# Mutating a minibinder against a DUF2116 family Zn-ribbon protein

The target was a DUF2116 family Zn-ribbon domain-containing protein from Bacteroidota.

Target sequence: MKTKCKICSKIVKGRSDKKFCSSRCKNYYHVNLRKVTTKATAAIDEMLHRNRSILLECLGKSTFQKKIKRTVLEKKNFKFQYHTHSLKNKQGKRYYWVYDFGWMPFSDDYVLVVQQR

Starting binder sequence: QKTTMFELFRLLIRLQDLLEDPGASEAEIRRALREARRGVEEVEERLTEDPEEREAFTFAYRLYLYGRHAVENR

The predicted pose of the binder on its target:
């Protein structure tokens, strides 16, 4: 399978895990991204990890999904605007993921909390 | 499609470049943030369950959050 350079989108030849077409693109990525990540990185990563922990706590050990009141997340100070991605399922419902845990607006007052299988 | 994953990374890198540029105006930075937000929304809407897409988008979205946070704290 061919992959594309993360910076310029040229086809990357070689190993399938190669992410950049050249040292220049690789260096551009690392130099520019490192420069911008100091304080913001810590704050954002902390919010994401905290959100993940809240979802894990709400879900518990032995289930892959659980319906809870939205206010439970609000009272735990869950930051609804901090996720890593979202996906629609086959029924068109949008799930918001924080790494391997997620949530979906179930109804006006309830959310579904889920764990990636 | 208007915004691809590649174009999204370009928008995000432009935002970061402007945030590091002492000569960049507030208007330029706010426009770059709006364009990055739009790009994130467009790519996310088309995102599939493909693990490579999810990994790439997770990285892109973290970059977006870093940029948004930086703008909010100027």
């Amino acid at each position: 399978m061919k992959t594309k350079c993360k910076i310029c989108s040229k086809i990357v030849k070689g190993r399938s895990d190669k992410k950049f077409c050249s040292s220049r693109c690789k260096n551009y990525y690392h130099v520019n991204l490192r420069k911008v990540t100091t304080k913001a990185t810590a704050a954002i990563d902390e919010m994401l990890h905290r959100n993940r922990s809240i979802l894990l706590e709400c879900l518990g050990k032995s289930t892959f999904q659980k319906k809870i009141k939205r206010t439970v997340l609000e009272k735990k100070n869950f930051k609804f605007q901090y996720h890593t991605h979202s996906l629609k399922n086959k029924q068109g419902k949008r799930y918001y993921w924080v790494y391997d845990f997620g949530w979906m607006p179930f109804s006006d007052d309830y959310v579904l909390v889920v764990q990636q299988r | 499609q208007k915004t691809t994953m590649f174009e999204l990374f370009r928008l995000l890198i432009r935002l970061q470049d402007l945030l590091e540029d002492p000569g960049a105006s507030e208007a330029e930075i706010r426009r770059a943030l709006r364009e990055a937000r739009r790009g994130v929304e467009e790519v996310e809407e088309r995102l599939t369950e493909d693990p490579e897409e999810r990994e790439a988008f997770t990285f892109a979205y973290r970059l977006y959050l870093y940029g948004r946070h930086a703008v909010e704290n100027r």

All structures and binding effects here were computed, not measured, and may be mistaken.

1. F57N was predicted to bind far worse than the starting design. Phe57, in the binder's third helix, had rested against target His85, and with asparagine no reliable complex could be modelled. The small, polar amide probably could not replace the ring's broad packing surface.

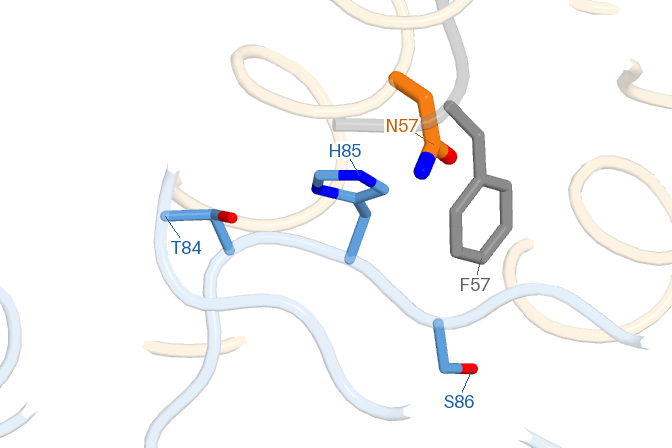
F57N near target Thr84, His85 and Ser86, with the old side chain gray, the new one orange and target residues blue. The close-ups each come from a single predicted structure, whose polar contacts are dashed; only those that persist from model to model count as bonds in the text.

2. With Y66A, predicted affinity rose sharply, and this mutant became the working design. Tyr66, in the third helix, had touched Thr37 and Ala40 on a target helix, whereas alanine sat against target Thr41. Removing the bulky ring may have let the helices fit together more closely.

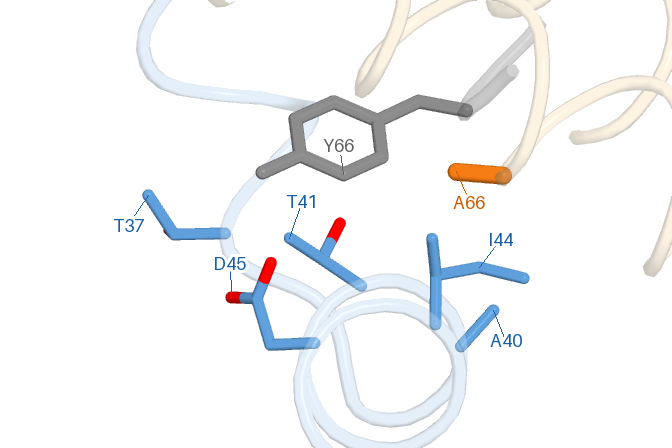
Y66A beside target Thr37, Ala40 and Thr41.

3. L65Y made predicted binding much weaker than that of the working design. The neighbouring Leu65 had packed against target Ile44, Leu48 and Tyr82. Tyrosine gave up Leu48 and hydrogen-bonded to the target backbone at Gln81 and His83, while binder Tyr61, Arg68 and His69 each lost a contact. The larger ring apparently disturbed its surroundings more than its new bonds could repay.

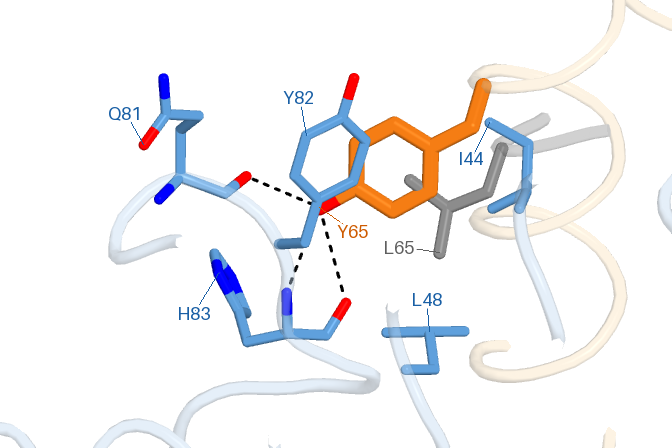
L65Y among target Ile44, Leu48, Gln81, Tyr82 and His83.

4. F57Y was predicted to bind much worse. Tyrosine left target His85 to pack on Leu87 and bond to the Ser86 backbone. Binder Glu44 traded its hydrogen bonds with target His83 and Ser86 for links to Lys88 and Arg94, and binder Thr58 picked up His85. An added hydroxyl thus seemed enough to rearrange the contacts along this target strand unfavorably.

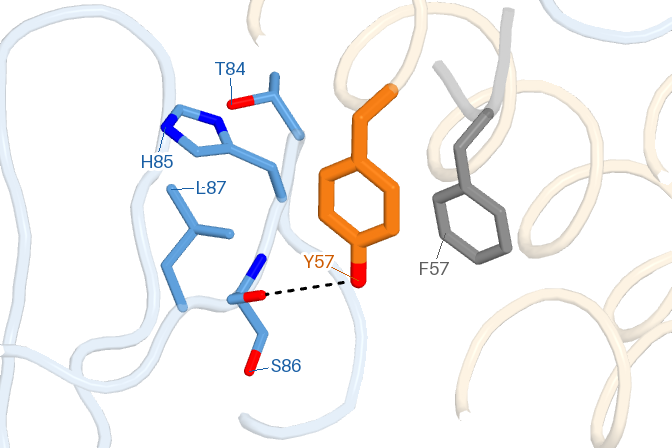
F57Y alongside target His85, Ser86 and Leu87.

5. Predicted affinity fell with E20V. Neither glutamate nor valine at this first-helix position touched the target consistently, and binder Phe9 actually gained packing on target Tyr28. The contacts did not explain the decline.

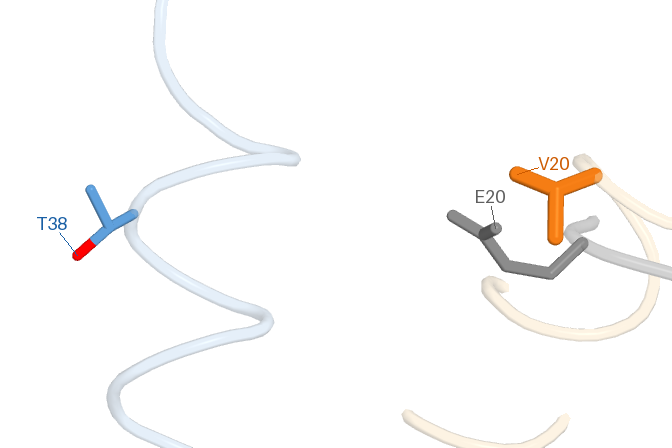
E20V with target Thr38.

6. E44I weakened predicted binding. From the second helix, Glu44 had hydrogen-bonded to target His83 and to both the side chain and backbone of Ser86. Isoleucine could only pack, against His85 and Ser86, and binder Glu45 lost its salt bridge to target Lys88. Binder Phe9 and Arg10 gained contacts with target Tyr28, but these apparently did not make up for the polar bonds.

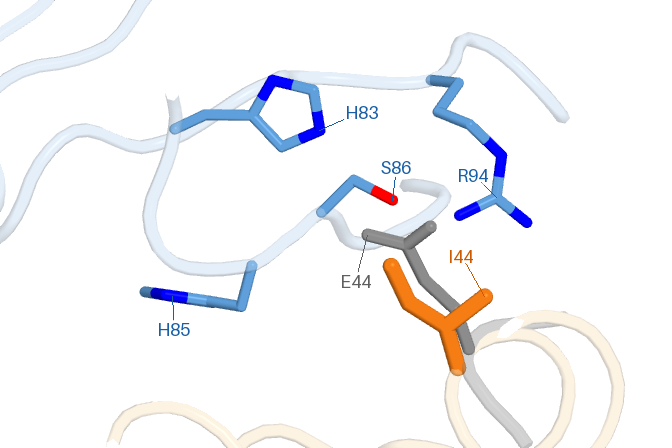
E44I facing target His83, His85 and Ser86.

7. L47V+R54E+F57A was predicted to bind far worse. In the binder loop, Val47 kept target Leu87 but no longer reached His85, and Ala57 made no lasting contact. In the third helix, Glu54 exchanged arginine's hydrogen bond to target Gln116 for one to His85, and packed on His85 and Leu87. Binder Glu44 also let go of target His83, and Arg62 of target Leu48. Thinner packing around His85 was a plausible cause, though no single mutation could be blamed.

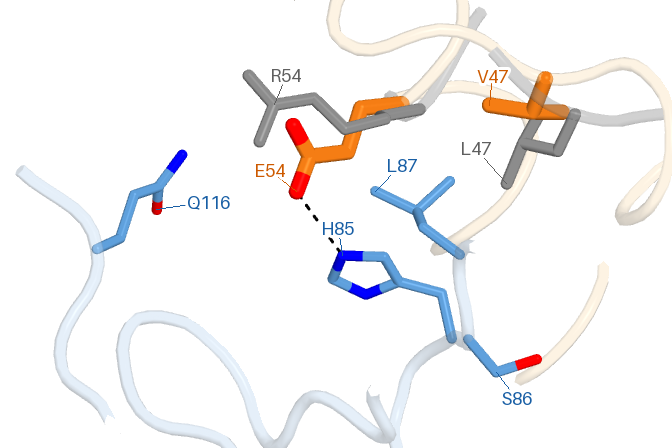
R54E and L47V near target His85, Leu87 and Gln116.

8. For F6N+E45W+T58H, predicted affinity dropped steeply, and the binder found no convincing placement. Phe6, in the first helix, had packed on target Ile7, Arg24 and Cys25, Glu45 had formed salt bridges with Lys88 and Arg94, and Thr58, in the third helix, had touched Thr84. Tryptophan cannot form salt bridges, but its share of the loss could not be separated from the others.

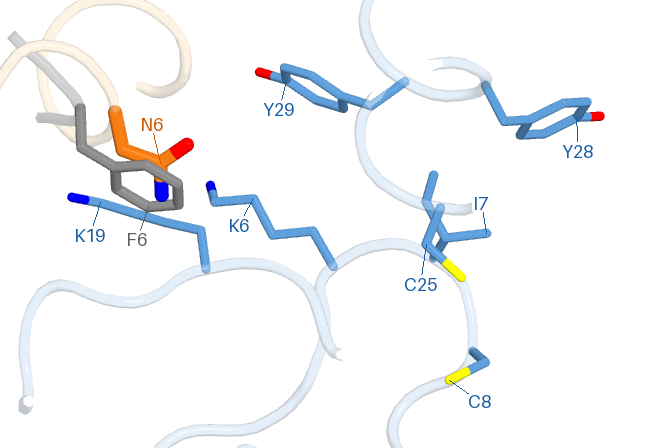
F6N near target Ile7, Cys25 and Tyr28.

9. R10Y left predicted binding about the same and was not kept. Arg10, in the first helix, had packed on target Tyr28. In the mutant, Tyr10 and Phe9 hydrogen-bonded to that residue through their backbones, suggesting that the arginine side chain was not essential.

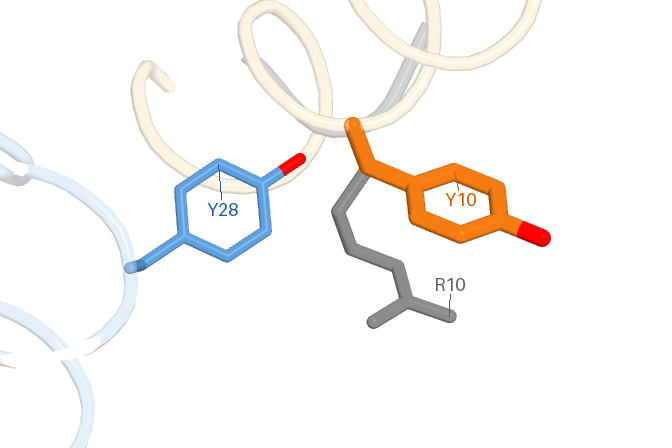
R10Y next to target Tyr28.

10. F57H was predicted to bind worse, though by less than the asparagine and tyrosine mutants. Histidine preserved the packing on target His85, but binder Glu44 lost its hydrogen bond to target His83. Taken together, the substitutions suggested that this site suited a ring with no polar atoms.

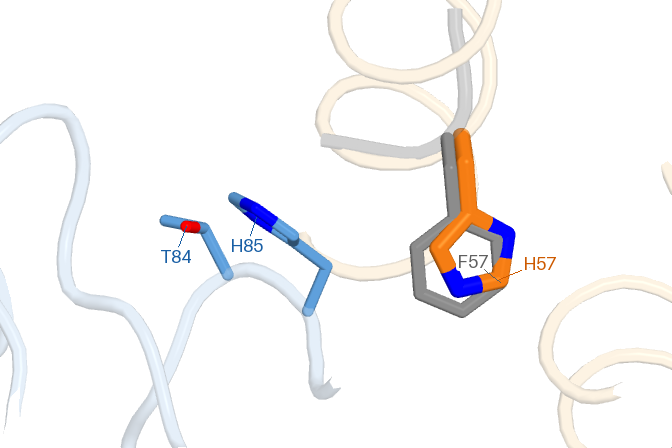
F57H beside target Thr84 and His85.

11. Predicted binding was much weaker with R62L, which yielded no dependable complex. Arg62, in the third helix, had formed a salt bridge with target Asp45 while packing against Leu48. Leucine is hydrophobic but shorter and uncharged, so the site probably needed arginine's reach, its charge, or both.

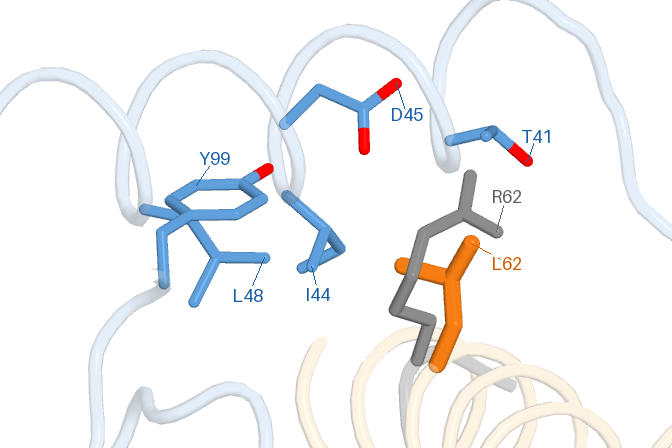
R62L near target Ile44, Asp45 and Leu48.

12. F6V+I13L+L65I sent predicted affinity far down and left the binder's placement uncertain. Phe6 had covered the target patch around Ile7, Ile13 had met target Tyr28 and Leu33 from the same helix, and Leu65 had lain against target Ile44, Leu48 and Tyr82. All the replacements were hydrophobic, so shape may have mattered, although the responsible position remained unknown.

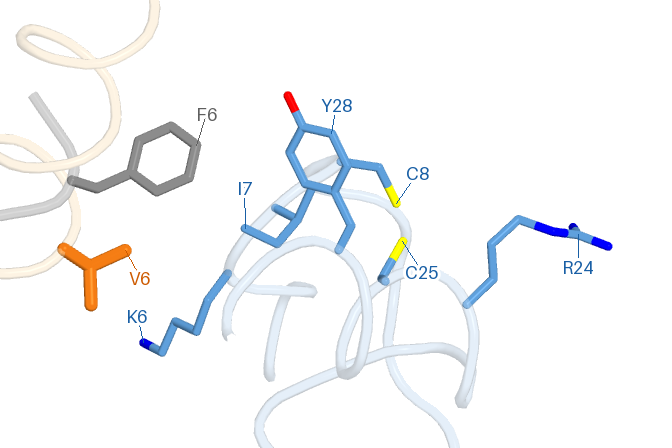
F6V near target Ile7, Arg24 and Cys25.

13. F6A was predicted to bind about as well as the working design, which stayed in place. Alanine gave up the ring's contacts with target Ile7, Arg24 and Cys25 and touched Tyr28, while binder Met5 took over Ile7. The ring therefore looked dispensable, hinting that the losses in mutants 8 and 12 involved more than its removal.

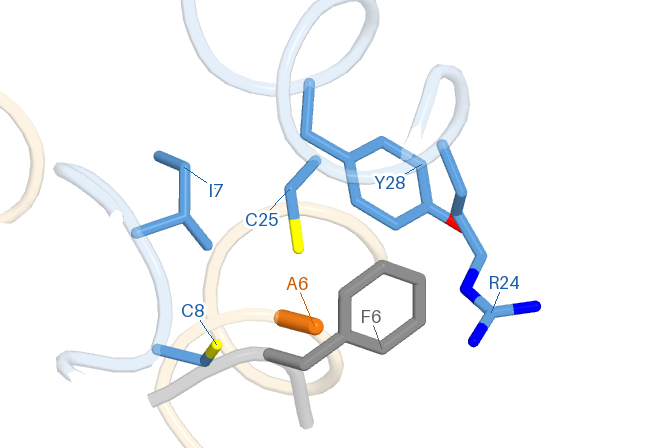
F6A among target Ile7, Arg24, Cys25 and Tyr28.

14. With Y61R, predicted binding was stronger, and the mutation joined Y66A in the working design. Tyr61, in the third helix, had hydrogen-bonded to target His83 and packed on His83 and Thr84. Arginine kept the His83 interactions, left Thr84 and added hydrogen bonds to the backbone of Gln81 and His83, while binder Arg68 lost its own bond to Gln81. A flexible side chain rich in hydrogen-bond donors probably suited these exposed backbone carbonyls.

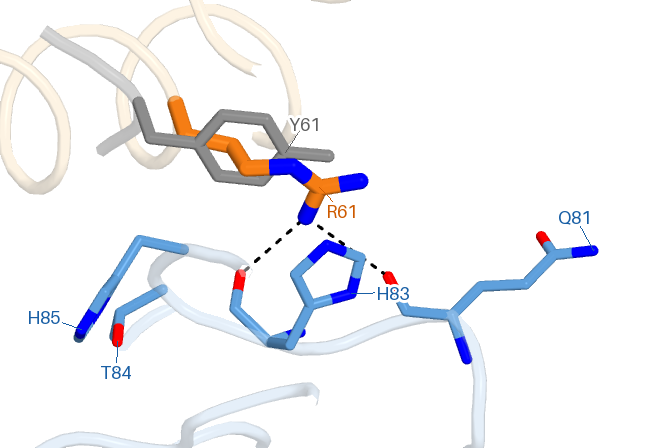
Y61R beside target Gln81, His83 and Thr84.

15. F9Y+R54L+L65K was predicted to bind much worse, and no trustworthy complex emerged. Phe9 had packed on target Tyr28, Arg54 on His85 and Leu65 on Ile44. Placing a charged lysine against hydrophobic Ile44 could have been costly, but that mutation was not tested alone.

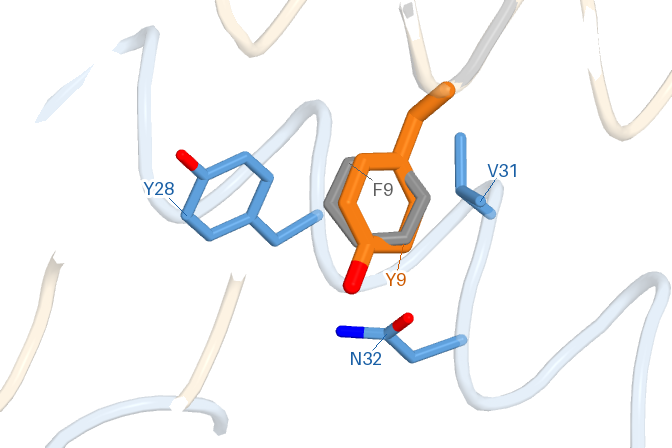
F9Y near target Tyr28, Val31 and Asn32, with the mutant laid onto the earlier design's pose.

16. Predicted affinity rose with I29A+R54K+T58I, and all three mutations were kept. Position 29, in the second helix, made no regular target contact before or after, and Lys54 packed on target His85 as arginine had. Ile58 extended threonine's contact with target Thr84 to His85 and Tyr99. Binder Arg62 gained a hydrogen bond to target Tyr99, Arg68 took the Gln81 backbone bond back from Arg61, and Leu63 lost contact with target Val36. The broader hydrophobic packing of Ile58 was a plausible contributor, but the gain belonged to the combination.

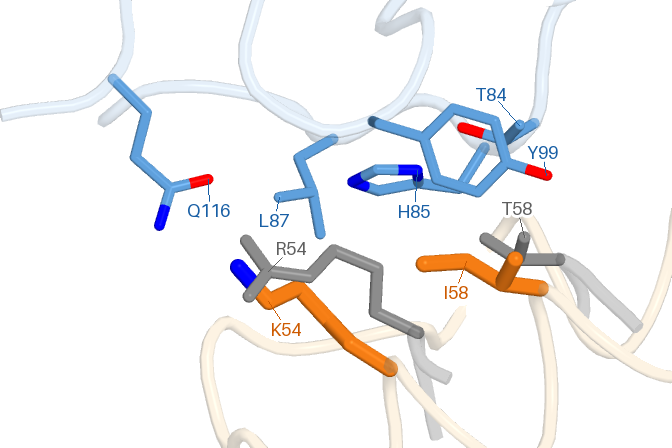
T58I and R54K near target Thr84, His85 and Tyr99.

The best design overall carried I29A+R54K+T58I+Y61R+Y66A. It was predicted to bind far better than the starting design, with a confidently modelled interface.

Final binder sequence: QKTTMFELFRLLIRLQDLLEDPGASEAEARRALREARRGVEEVEERLTEDPEEKEAFIFARRLYLAGRHAVENR

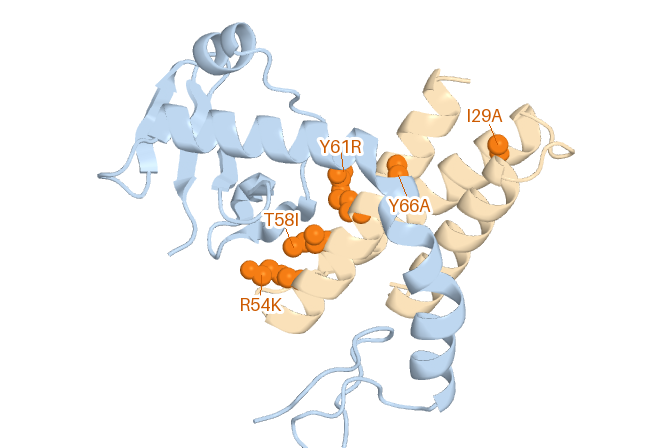
The whole final complex, with the target pale blue, the binder pale orange and the side chains that differ from the start as orange spheres.

The predictions favored a binder whose third helix spanned the target's helical face around Thr41 and Ile44 and the strand around His85. On the helical side, they favored a small alanine at binder position 66, leucine at 65 against target Ile44 and Tyr82, and arginine at 62 to pair with target Asp45. Along the strand, they favored phenylalanine at 57 against target His85, arginine at 61 to bond with target His83, and glutamate at 44 for target His83 and Ser86. Ile58, Lys54, Leu47 and Glu45, which paired with target Lys88 and Arg94, completed this surface, although they were varied only in combinations.

Positions 6 and 10 in the first helix tolerated the single substitutions tried, whereas valine at 20 lowered predicted affinity for no clear reason. The main features to avoid, by these predictions, were bulky tyrosines at 65 and 66, polar groups at 57, and hydrophobic replacements for the charged residues at 44 and 62.